# Fitting a nanobody to a clostridial MOSC domain protein

How do you cover exposed hydrophobic side chains when carboxylates sit right beside them? That is the problem at this site on a MOSC domain-containing protein from Clostridia. Burying leucine or tryptophan is generally favorable, but stripping water from a neighboring acid is costly unless it gets a new partner.

Target: MSREKSSRVSALYILAGKGKPGRKTKAVEVVEGKGIPGDAHFEDARAPVSIAAADIEDWMAGQDTQGLCFERFKANLWIRIPQEELKRVGKGTQLTCGEAVLEITNGKGRCFPECARVKQGLPCLLREACWYAVCVSGGIIREGDLVEIRQKNNE

Starting nanobody: QVQLQESGGGLVQAGESLRLSCAASGGTFSLKDMGWFRQAPGKEREFVASIILIFSFPYAMDFVKGRFTISRDNSKNTLYLQMNSLKPEDTAVYYCAAMSNFREPTKPEYYKYWGQGTQVTVSS

Modelled complex:
Amino acid sequence: MSREKSSRVSALYILAGKGKPGRKTKAVEVVEGKGIPGDAHFEDARAPVSIAAADIEDWMAGQDTQGLCFERFKANLWIRIPQEELKRVGKGTQLTCGEAVLEITNGKGRCFPECARVKQGLPCLLREACWYAVCVSGGIIREGDLVEIRQKNNE
Amino acid sequence: QVQLQESGGGLVQAGESLRLSCAASGGTFSLKDMGWFRQAPGKEREFVASIILIFSFPYAMDFVKGRFTISRDNSKNTLYLQMNSLKPEDTAVYYCAAMSNFREPTKPEYYKYWGQGTQVTVSS
């Protein structure tokens, strides 16, 4: 785990639909009031962009017990977020990612009882460090872009 | 090089509360997870609760859920276990532990660093 003091975009995906492999890209456009062109949620005004803390990937790789979602988990925007910044991310947080500004909305719903991790009473970070966001100001996001994290009306 | 030091154990009556502390020092920035295990005489070391540090995400076993709360004071590098409604079955040596890789939190063999333990005795 890096002790970097800045957050950066580590990976970008366009997710065309259920059952389709995600397409990794070096850049995406995010359209204000919408999402990413070519993404299944492009027109979804409520949850057009999905975001995950990149450390979740490392965390999943270290777990002996596969969660129900692990193999199929996907997100548009993966961000490497330093520990001190990560706890500042929640509903209403604004992220300036390259040219775009995104605002975090609600996180994921509840896990299902059929999940092996739920059955064994094990923790699952996919509920804690994955978010949906709306696009407040559109623009291009590129792999490696600096991400600035700002609390809304707080701090 | 990480060193862990527990405190707060003792003798209490059933139904009472204790708060255990674990002070961490050394290269603590490398840690991924910290937690509490316990070991009663003649039994194997048992996972109680942990926190995944980077996400500040606490996790506890069902048998203590609602009674024990794990928490952390980042400014003091101190891990806490608040134990409420204690039962004689909670009598054990309690150990603070830490790991430097993301692994399953319930398995003691994944924890690289251990404290010396603190005795908790709950009398009926």
């Amino acid at each position: 785990m890096s002790r970097e003091k800045s957050s950066r975009v580590s990976a970008l995906y366009i997710l065309a639909g259920k059952g389709k492999p995600g397409r990794k890209t070096k850049a995406v456009e995010v359209v204000e009031g919408k999402g990413i062109p070519g993404d299944a949620h492009f027109e979804d005004a409520r949850a057009p962009v999905s975001i995950a803390a990149a450390d979740i990937e490392d965390w999943m790789a270290g777990q002996d017990t596969q969660g129900l979602c692990f193999e199929r988990f996907k997100a548009n925007l993966w961000i490497r977020i330093p520990q001190e910044e990560l706890k500042r991310v929640g509903k209403g947080t604004q992220l300036t990612c390259g040219e775009a500004v995104l605002e975090i909305t609600n996180g994921k719903g509840r896990c299902f009882p059929e999940c092996a991790r739920v059955k064994q009473g094990l923790p699952c970070l996919l509920r804690e460090a994955c978010w949906y966001a709306v696009c407040v100001s559109g623009g291009i996001i590129r792999e490696g872009d600096l991400v600035e994290i700002r609390q809304k009306n707080n701090e | 090089q990480v060193q862990l030091q527990e405190s707060g154990g003792g003798l209490v009556q059933a139904g009472e509360s204790l708060r255990l502390s674990c002070a961490a020092s050394g290269g603590t920035f490398s840690l991924k997870d910290m937690g509490w295990f316990r070991q009663a005489p003649g039994k194997e070391r048992e996972f109680v609760a942990s926190i995944i540090l980077i996400f500040s995400f606490p996790y506890a076993m069902d048998f203590v859920k609602g009674r024990f709360t794990i928490s952390r004071d980042n400014s003091k590098n101190t891990l806490y276990l608040q134990m409420n409604s204690l039962k004689p079955e909670d009598t054990a040596v309690y150990y603070c532990a830490a790991m430097s890789n993301f692994r399953e939190p319930t398995k003691p063999e994944y924890y690289k660093y251990w404290g010396q333990g603190t005795q908790v005795t709950v009398s009926s």

All structures and outcomes here come from computation, with no affinity measured. Numbering is sequential along each chain, not by an antibody scheme. Each variant is compared with its parent, the best design so far, and edits carry forward only where stated.

## The hydrophobic patch and the Asp64 loop

The first variant is Phe55Asp/Glu104Gln. In CDR2, Phe55 lies against target Asp55, Ile56, Leu86, Leu125 and Ala129. In CDR3, Glu104 hydrogen-bonds to the target backbone at Asp64 and Thr65 and pairs with target Arg117. The modelled interface deteriorates sharply. The new aspartate sits near target Glu128, while Gln104 keeps the backbone bonds but loses the salt bridge. Trading hydrophobic burial for charge repulsion is a likely cause, though either edit could contribute.

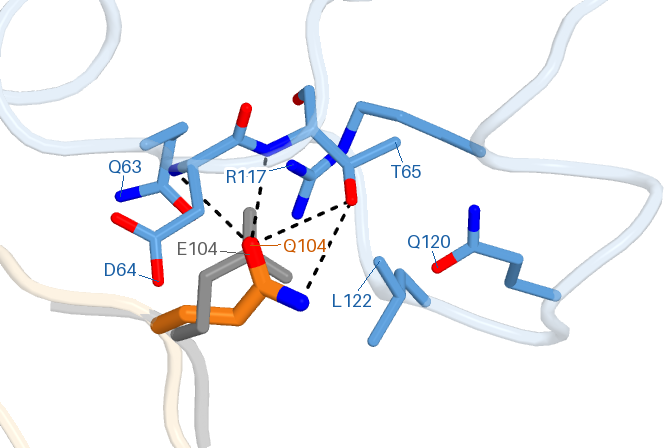
Glu104Gln beside target Asp64, Thr65 and Arg117, with the old side chain gray, the new one orange and target residues blue. Here and below, any dashes link polar atoms that lie close in one sampled model; the discussion ignores those that don't recur across predictions.

Phe29Ser/Glu104Asp changes a CDR1 residue with no stable target contact and shortens that same glutamate. The score is essentially unchanged. Binder Asp104 lies near the like charge of target Asp64, without the backbone bonds or salt bridge. Those interactions appear dispensable here, which the contacts alone do not explain.

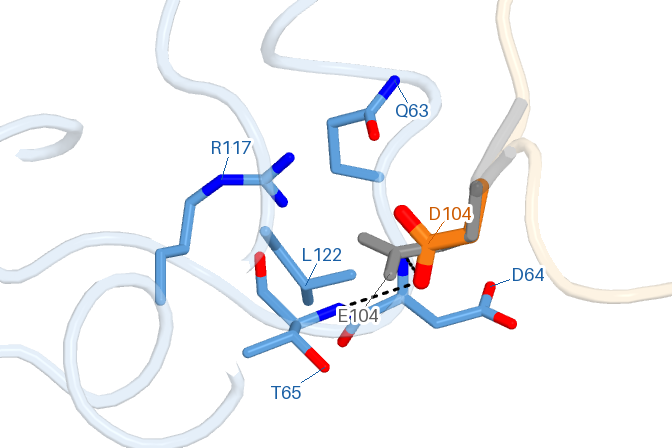
Glu104Asp with target Gln63, Asp64, Thr65 and Arg117.

## CDR2 against Gln83 and Leu125

Leu53Ile/Phe57Tyr alters two CDR2 residues: Leu53 bonds through its backbone to target Gln83, and Phe57 rests on target Pro123, Leu125 and Glu128. This variant is superior by the score and becomes the parent. Both positions keep their contacts, while binder Ile54 gains target Pro82 and framework Asn74 bonds to target Gln83. The loop may sit more snugly, but neither edit can take sole credit.

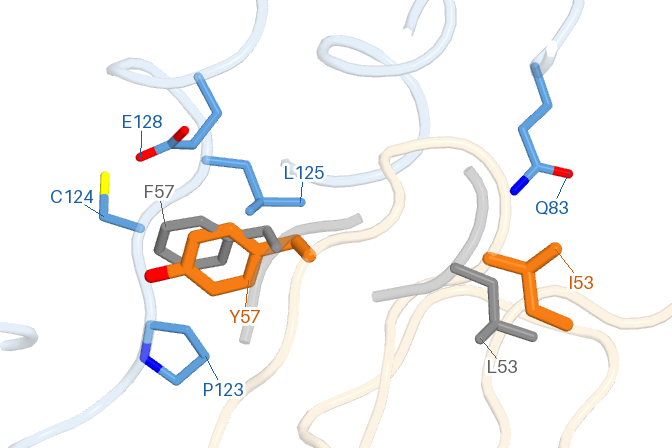
Leu53Ile/Phe57Tyr with target Gln83, Pro123, Leu125 and Glu128.

Tyr57Leu/Pro105Val replaces that tyrosine, along with a CDR3 proline that has no consistent contact in this parent. The predicted effect is neutral. Leu57 keeps target Leu125 and Glu128 but loses Pro123, which binder Val105 now grazes. An aliphatic side chain may be enough at 57, unless the edits offset each other.

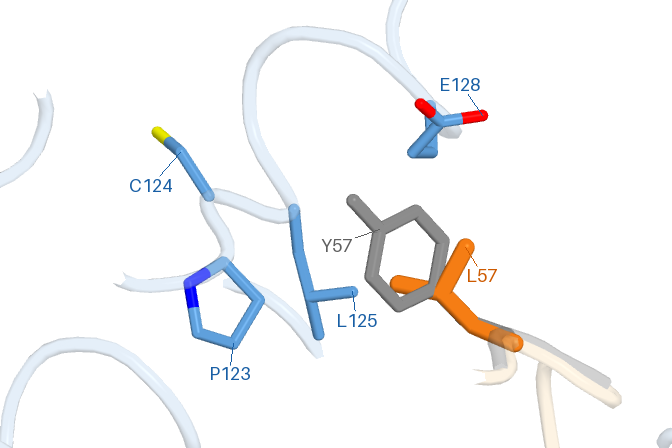
Tyr57Leu with target Pro123, Leu125 and Glu128.

## CDR3 between Trp59 and Pro123

Next comes Phe102Ser/Arg103Asn. Phe102 covers Asp58 and Trp59 on a target helix, and Arg103 bonds to the backbone of target Gly62 and pairs with Asp64. The variant is expected to reduce affinity greatly. It cannot be placed reliably on the target, so its contacts are unknown. Losing the ring over the tryptophan is a plausible cause.

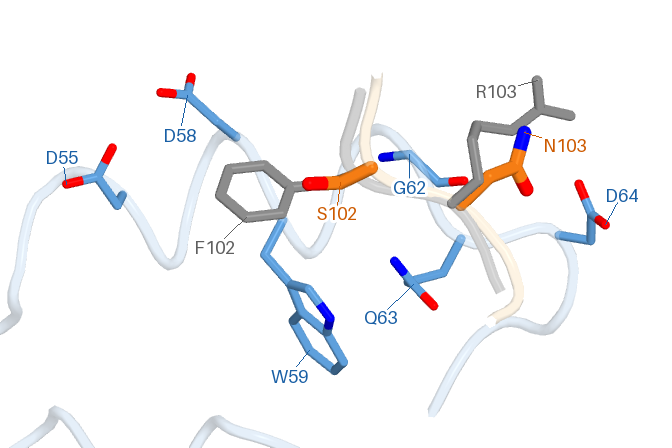
Phe102Ser/Arg103Asn laid onto the parent's pose, with target Asp58, Trp59, Gly62 and Asp64.

Glu104Met/Pro105Ala replaces the glutamate that engages target Asp64, Thr65 and Arg117, plus the non-contacting proline. The result is far inferior by the score. Met104 touches only target Leu122, and Ala105 finds no partner. Since aspartate lost the same bonds without penalty, the trouble may be a nonpolar side chain in a polar spot, or a loop loosened by alanine.

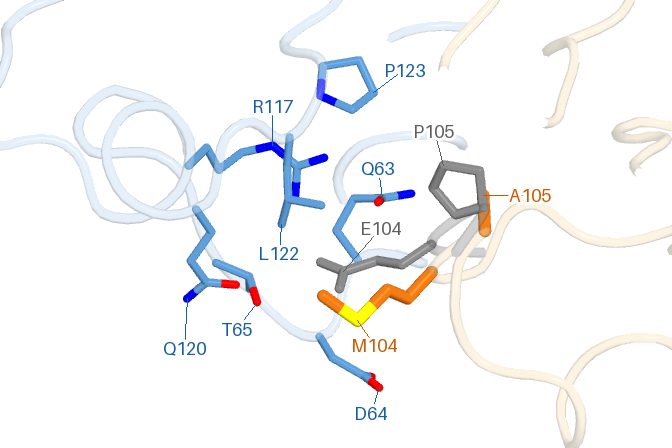
Glu104Met/Pro105Ala with target Asp64, Arg117, Leu122 and Pro123.

Phe102Arg/Arg103Ser exchanges the ring on target Asp58 and Trp59 for a cation and removes the arginine paired with target Asp64. The predicted effect is strongly negative. No trustworthy binding geometry emerges, so one can only infer that moving the charge along by a residue does not replace the original pair.

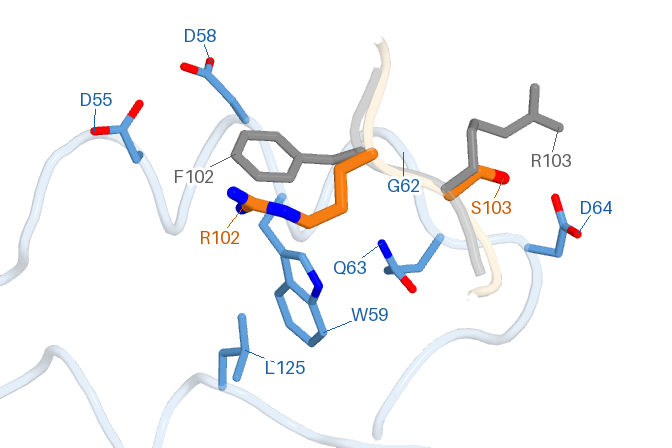
Phe102Arg/Arg103Ser laid onto the parent's pose, with target Asp55, Asp58, Trp59 and Asp64.

In Pro105Leu/Lys112Asp, neither original CDR3 residue holds a lasting contact with the target. The modelled interface improves, and both edits carry forward. Leu105 brushes target Pro123, Asp112 makes no stable contact, and binder Arg103 loses its salt bridge to target Asp64. These contacts do not explain the gain, which might reflect a change in loop shape.

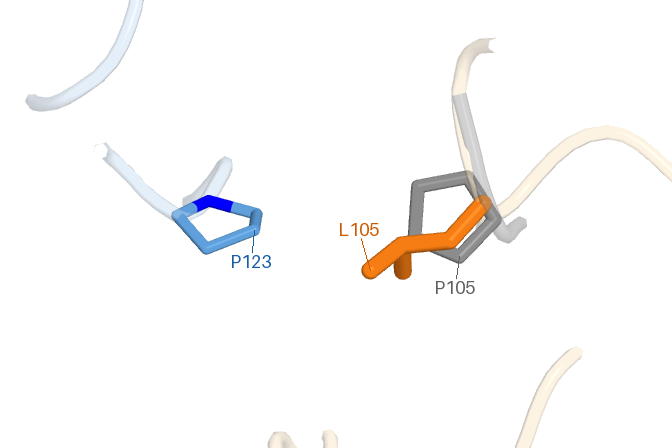
Pro105Leu beside target Pro123.

## The target loops at Asp64 and Gly121

Arg103Tyr/Tyr110Val edits an arginine that now only skims target Gly62 to Asp64, and a CDR3 tyrosine that leans on and hydrogen-bonds to that aspartate. The variant is inferior by the score. Tyr103 stays peripheral and Val110 loses touch with the target. Despite some contacts gained elsewhere, depriving the carboxylate of a partner probably carries a cost.

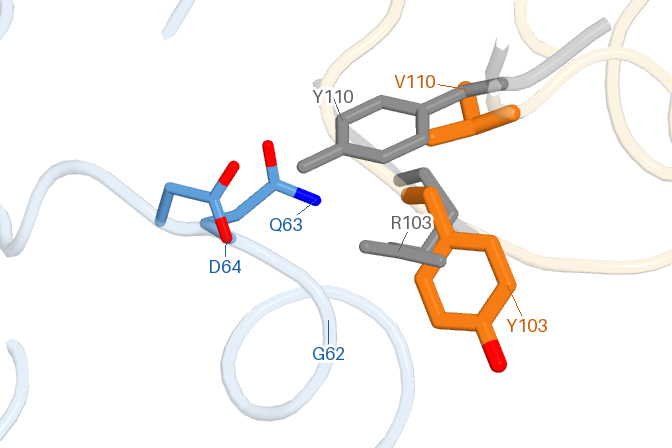
Arg103Tyr/Tyr110Val with target Gly62, Gln63 and Asp64.

Tyr59Glu/Thr106Glu introduces two acids. In CDR2, Tyr59 bonds to the backbone of target Gly121 and lies over Leu122 and Pro123, while CDR3 Thr106 just reaches target Leu122. The modelled interface deteriorates severely. Glu59 retains only a glancing contact with target Pro123, and Glu106 remains marginal. Lost packing and extra negative charge near an acidic site are both plausible reasons.

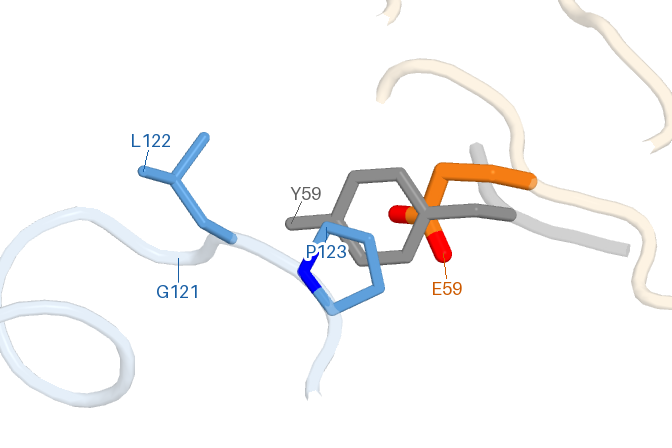
Tyr59Glu with target Gly121, Leu122 and Pro123.

## The acidic helix and its neighbors

Tyr57Thr/Phe102Asn puts small polar residues in place of two rings, one on target Pro123, Leu125 and Glu128, the other on target Asp58 and Trp59. The predicted effect is large and negative. Thr57 keeps only Glu128. Asn102 still touches Trp59 and forms hydrogen bonds to target Asp58 and, through its backbone, Gln63. The new bonds apparently cannot repay the lost nonpolar surface.

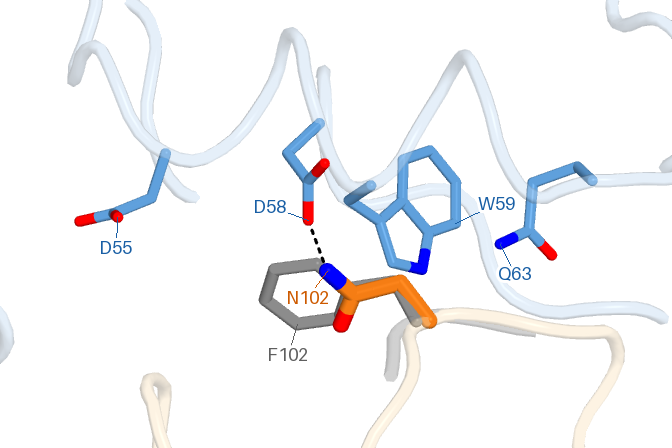
Phe102Asn with target Asp58, Trp59 and Gln63.

With Ile54His/Tyr110Arg, the outgoing isoleucine touches target Asp55, Pro82 and Gln83, and the tyrosine bonds to target Asp64. Expected affinity stays about level. His54 hydrogen-bonds to target Asp55 and the Ile81 backbone, and Arg110 forms a salt bridge with Asp64. Each seems to trade one workable interaction for another.

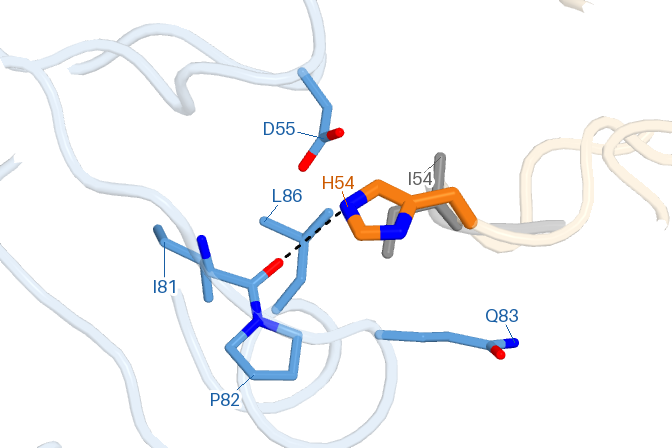
Ile54His with target Asp55, Ile81, Pro82 and Gln83.

Ser56Gly/Phe102Arg removes a CDR2 serine bonded to target Gln83 and the ring on target Asp58 and Trp59. By the score, it is far inferior. Gly56 hardly reaches Gln83, while Arg102 lies along the helix and pairs with target Asp55. Complementary charge may be a poor substitute for the ring, although the lost serine bond could matter too.

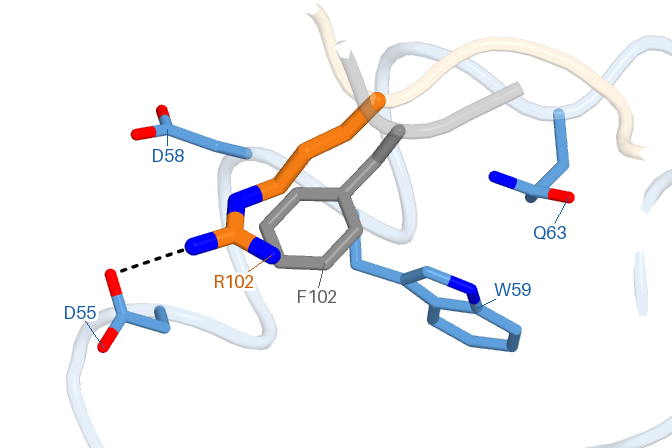
Phe102Arg with target Asp55, Asp58 and Trp59.

Ile54Thr/Phe102Lys places a different cation at the same helix contact and shrinks the residue on target Asp55, Pro82 and Gln83. This is expected to reduce affinity substantially. Thr54 keeps only Asp55, and Lys102 forms a salt bridge with that acid while still touching target Asp58 and Trp59. The ion pair probably returns too little for the cost of desolvating it.

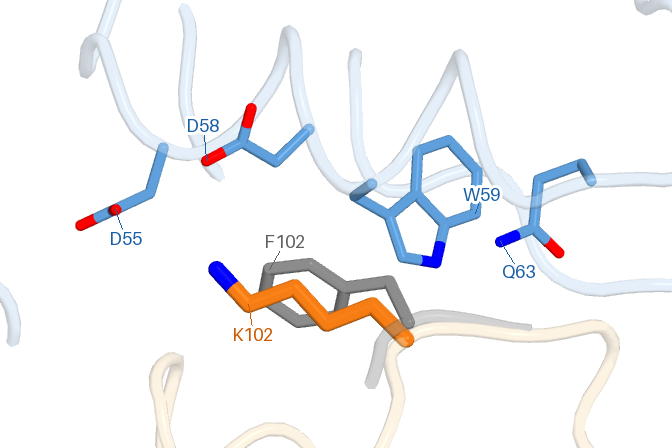
Phe102Lys with target Asp55, Asp58 and Trp59.

## The surfaces around Pro123 and Trp59

Tyr59Phe/Leu105Ile deletes the hydroxyl of the tyrosine bonded to target Gly121 and reshapes the leucine that brushes target Pro123. The pair is expected to enhance affinity and joins the parent. Phe59 loses the hydrogen bond but stays on target Leu122 and Pro123, and Ile105 now sits firmly against that proline. Closer nonpolar packing is the likely benefit, though the edits are not tested separately.

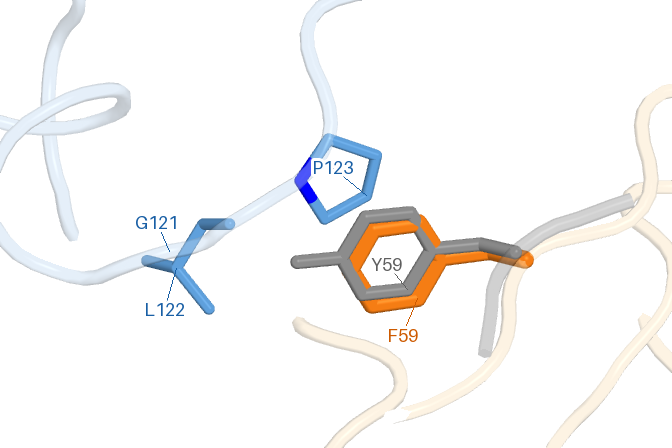
Tyr59Phe with target Gly121, Leu122 and Pro123.

Tyr57Ser/Phe102Leu replaces the tyrosine on target Pro123, Leu125 and Glu128 and the phenylalanine on target Asp58 and Trp59. The modelled interface deteriorates greatly. Ser57 only hydrogen-bonds to Glu128, and Leu102 keeps Trp59 but loses Asp58. Hydrophobicity alone may not suffice at 102, but lost packing at 57 could also account for the result.

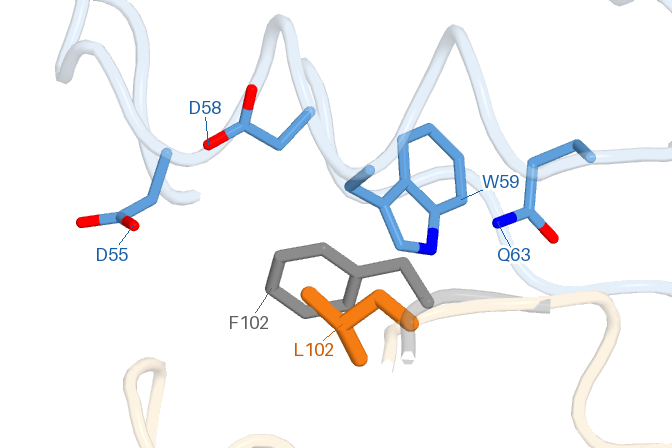
Phe102Leu with target Asp58 and Trp59.

## What the site wants

The best design carries Leu53Ile/Phe57Tyr/Tyr59Phe/Pro105Ile/Lys112Asp. It is far superior to the start by the score, and its interface is predicted with confidence.

Final nanobody: QVQLQESGGGLVQAGESLRLSCAASGGTFSLKDMGWFRQAPGKEREFVASIIIIFSYPFAMDFVKGRFTISRDNSKNTLYLQMNSLKPEDTAVYYCAAMSNFREITKPEYYDYWGQGTQVTVSS

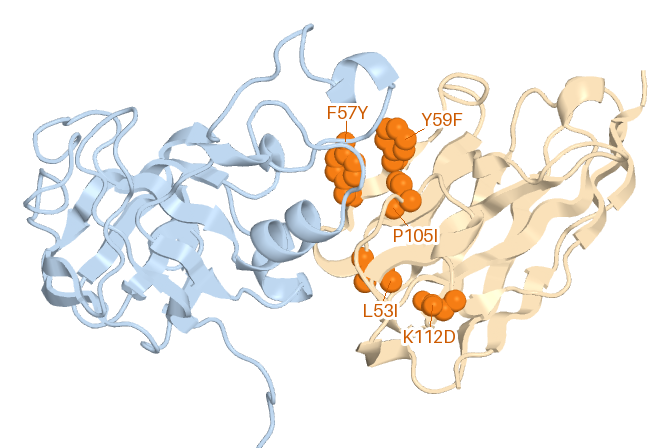
The whole final complex, with the target pale blue, the binder pale orange and side chains that differ from the start as orange spheres.

The predictions favor broad nonpolar contact from both CDR2 and CDR3. In CDR2, that means Phe55 in the patch around target Leu86 and Leu125, a bulky residue such as tyrosine or leucine at 57, and a ring at 59 over target Leu122 and Pro123, with no need for a hydroxyl. In CDR3, they favor Ile105 against target Pro123 and Phe102 against target Trp59. Every variant that replaces Phe102 fares much worse, although each also carries a second edit.

Around target Asp64, the models prefer polar partners: glutamate or aspartate at binder position 104, and a hydrogen-bond donor such as tyrosine or arginine at 110. Binder position 54 also appears to accept histidine.

The predictions argue against acids at binder positions 55 and 59, small polar residues at 57, and polar or cationic replacements at 102. Acidic as this site is, no variant that gives up Phe102 for a new salt bridge or hydrogen bond comes close to its parent's predicted affinity.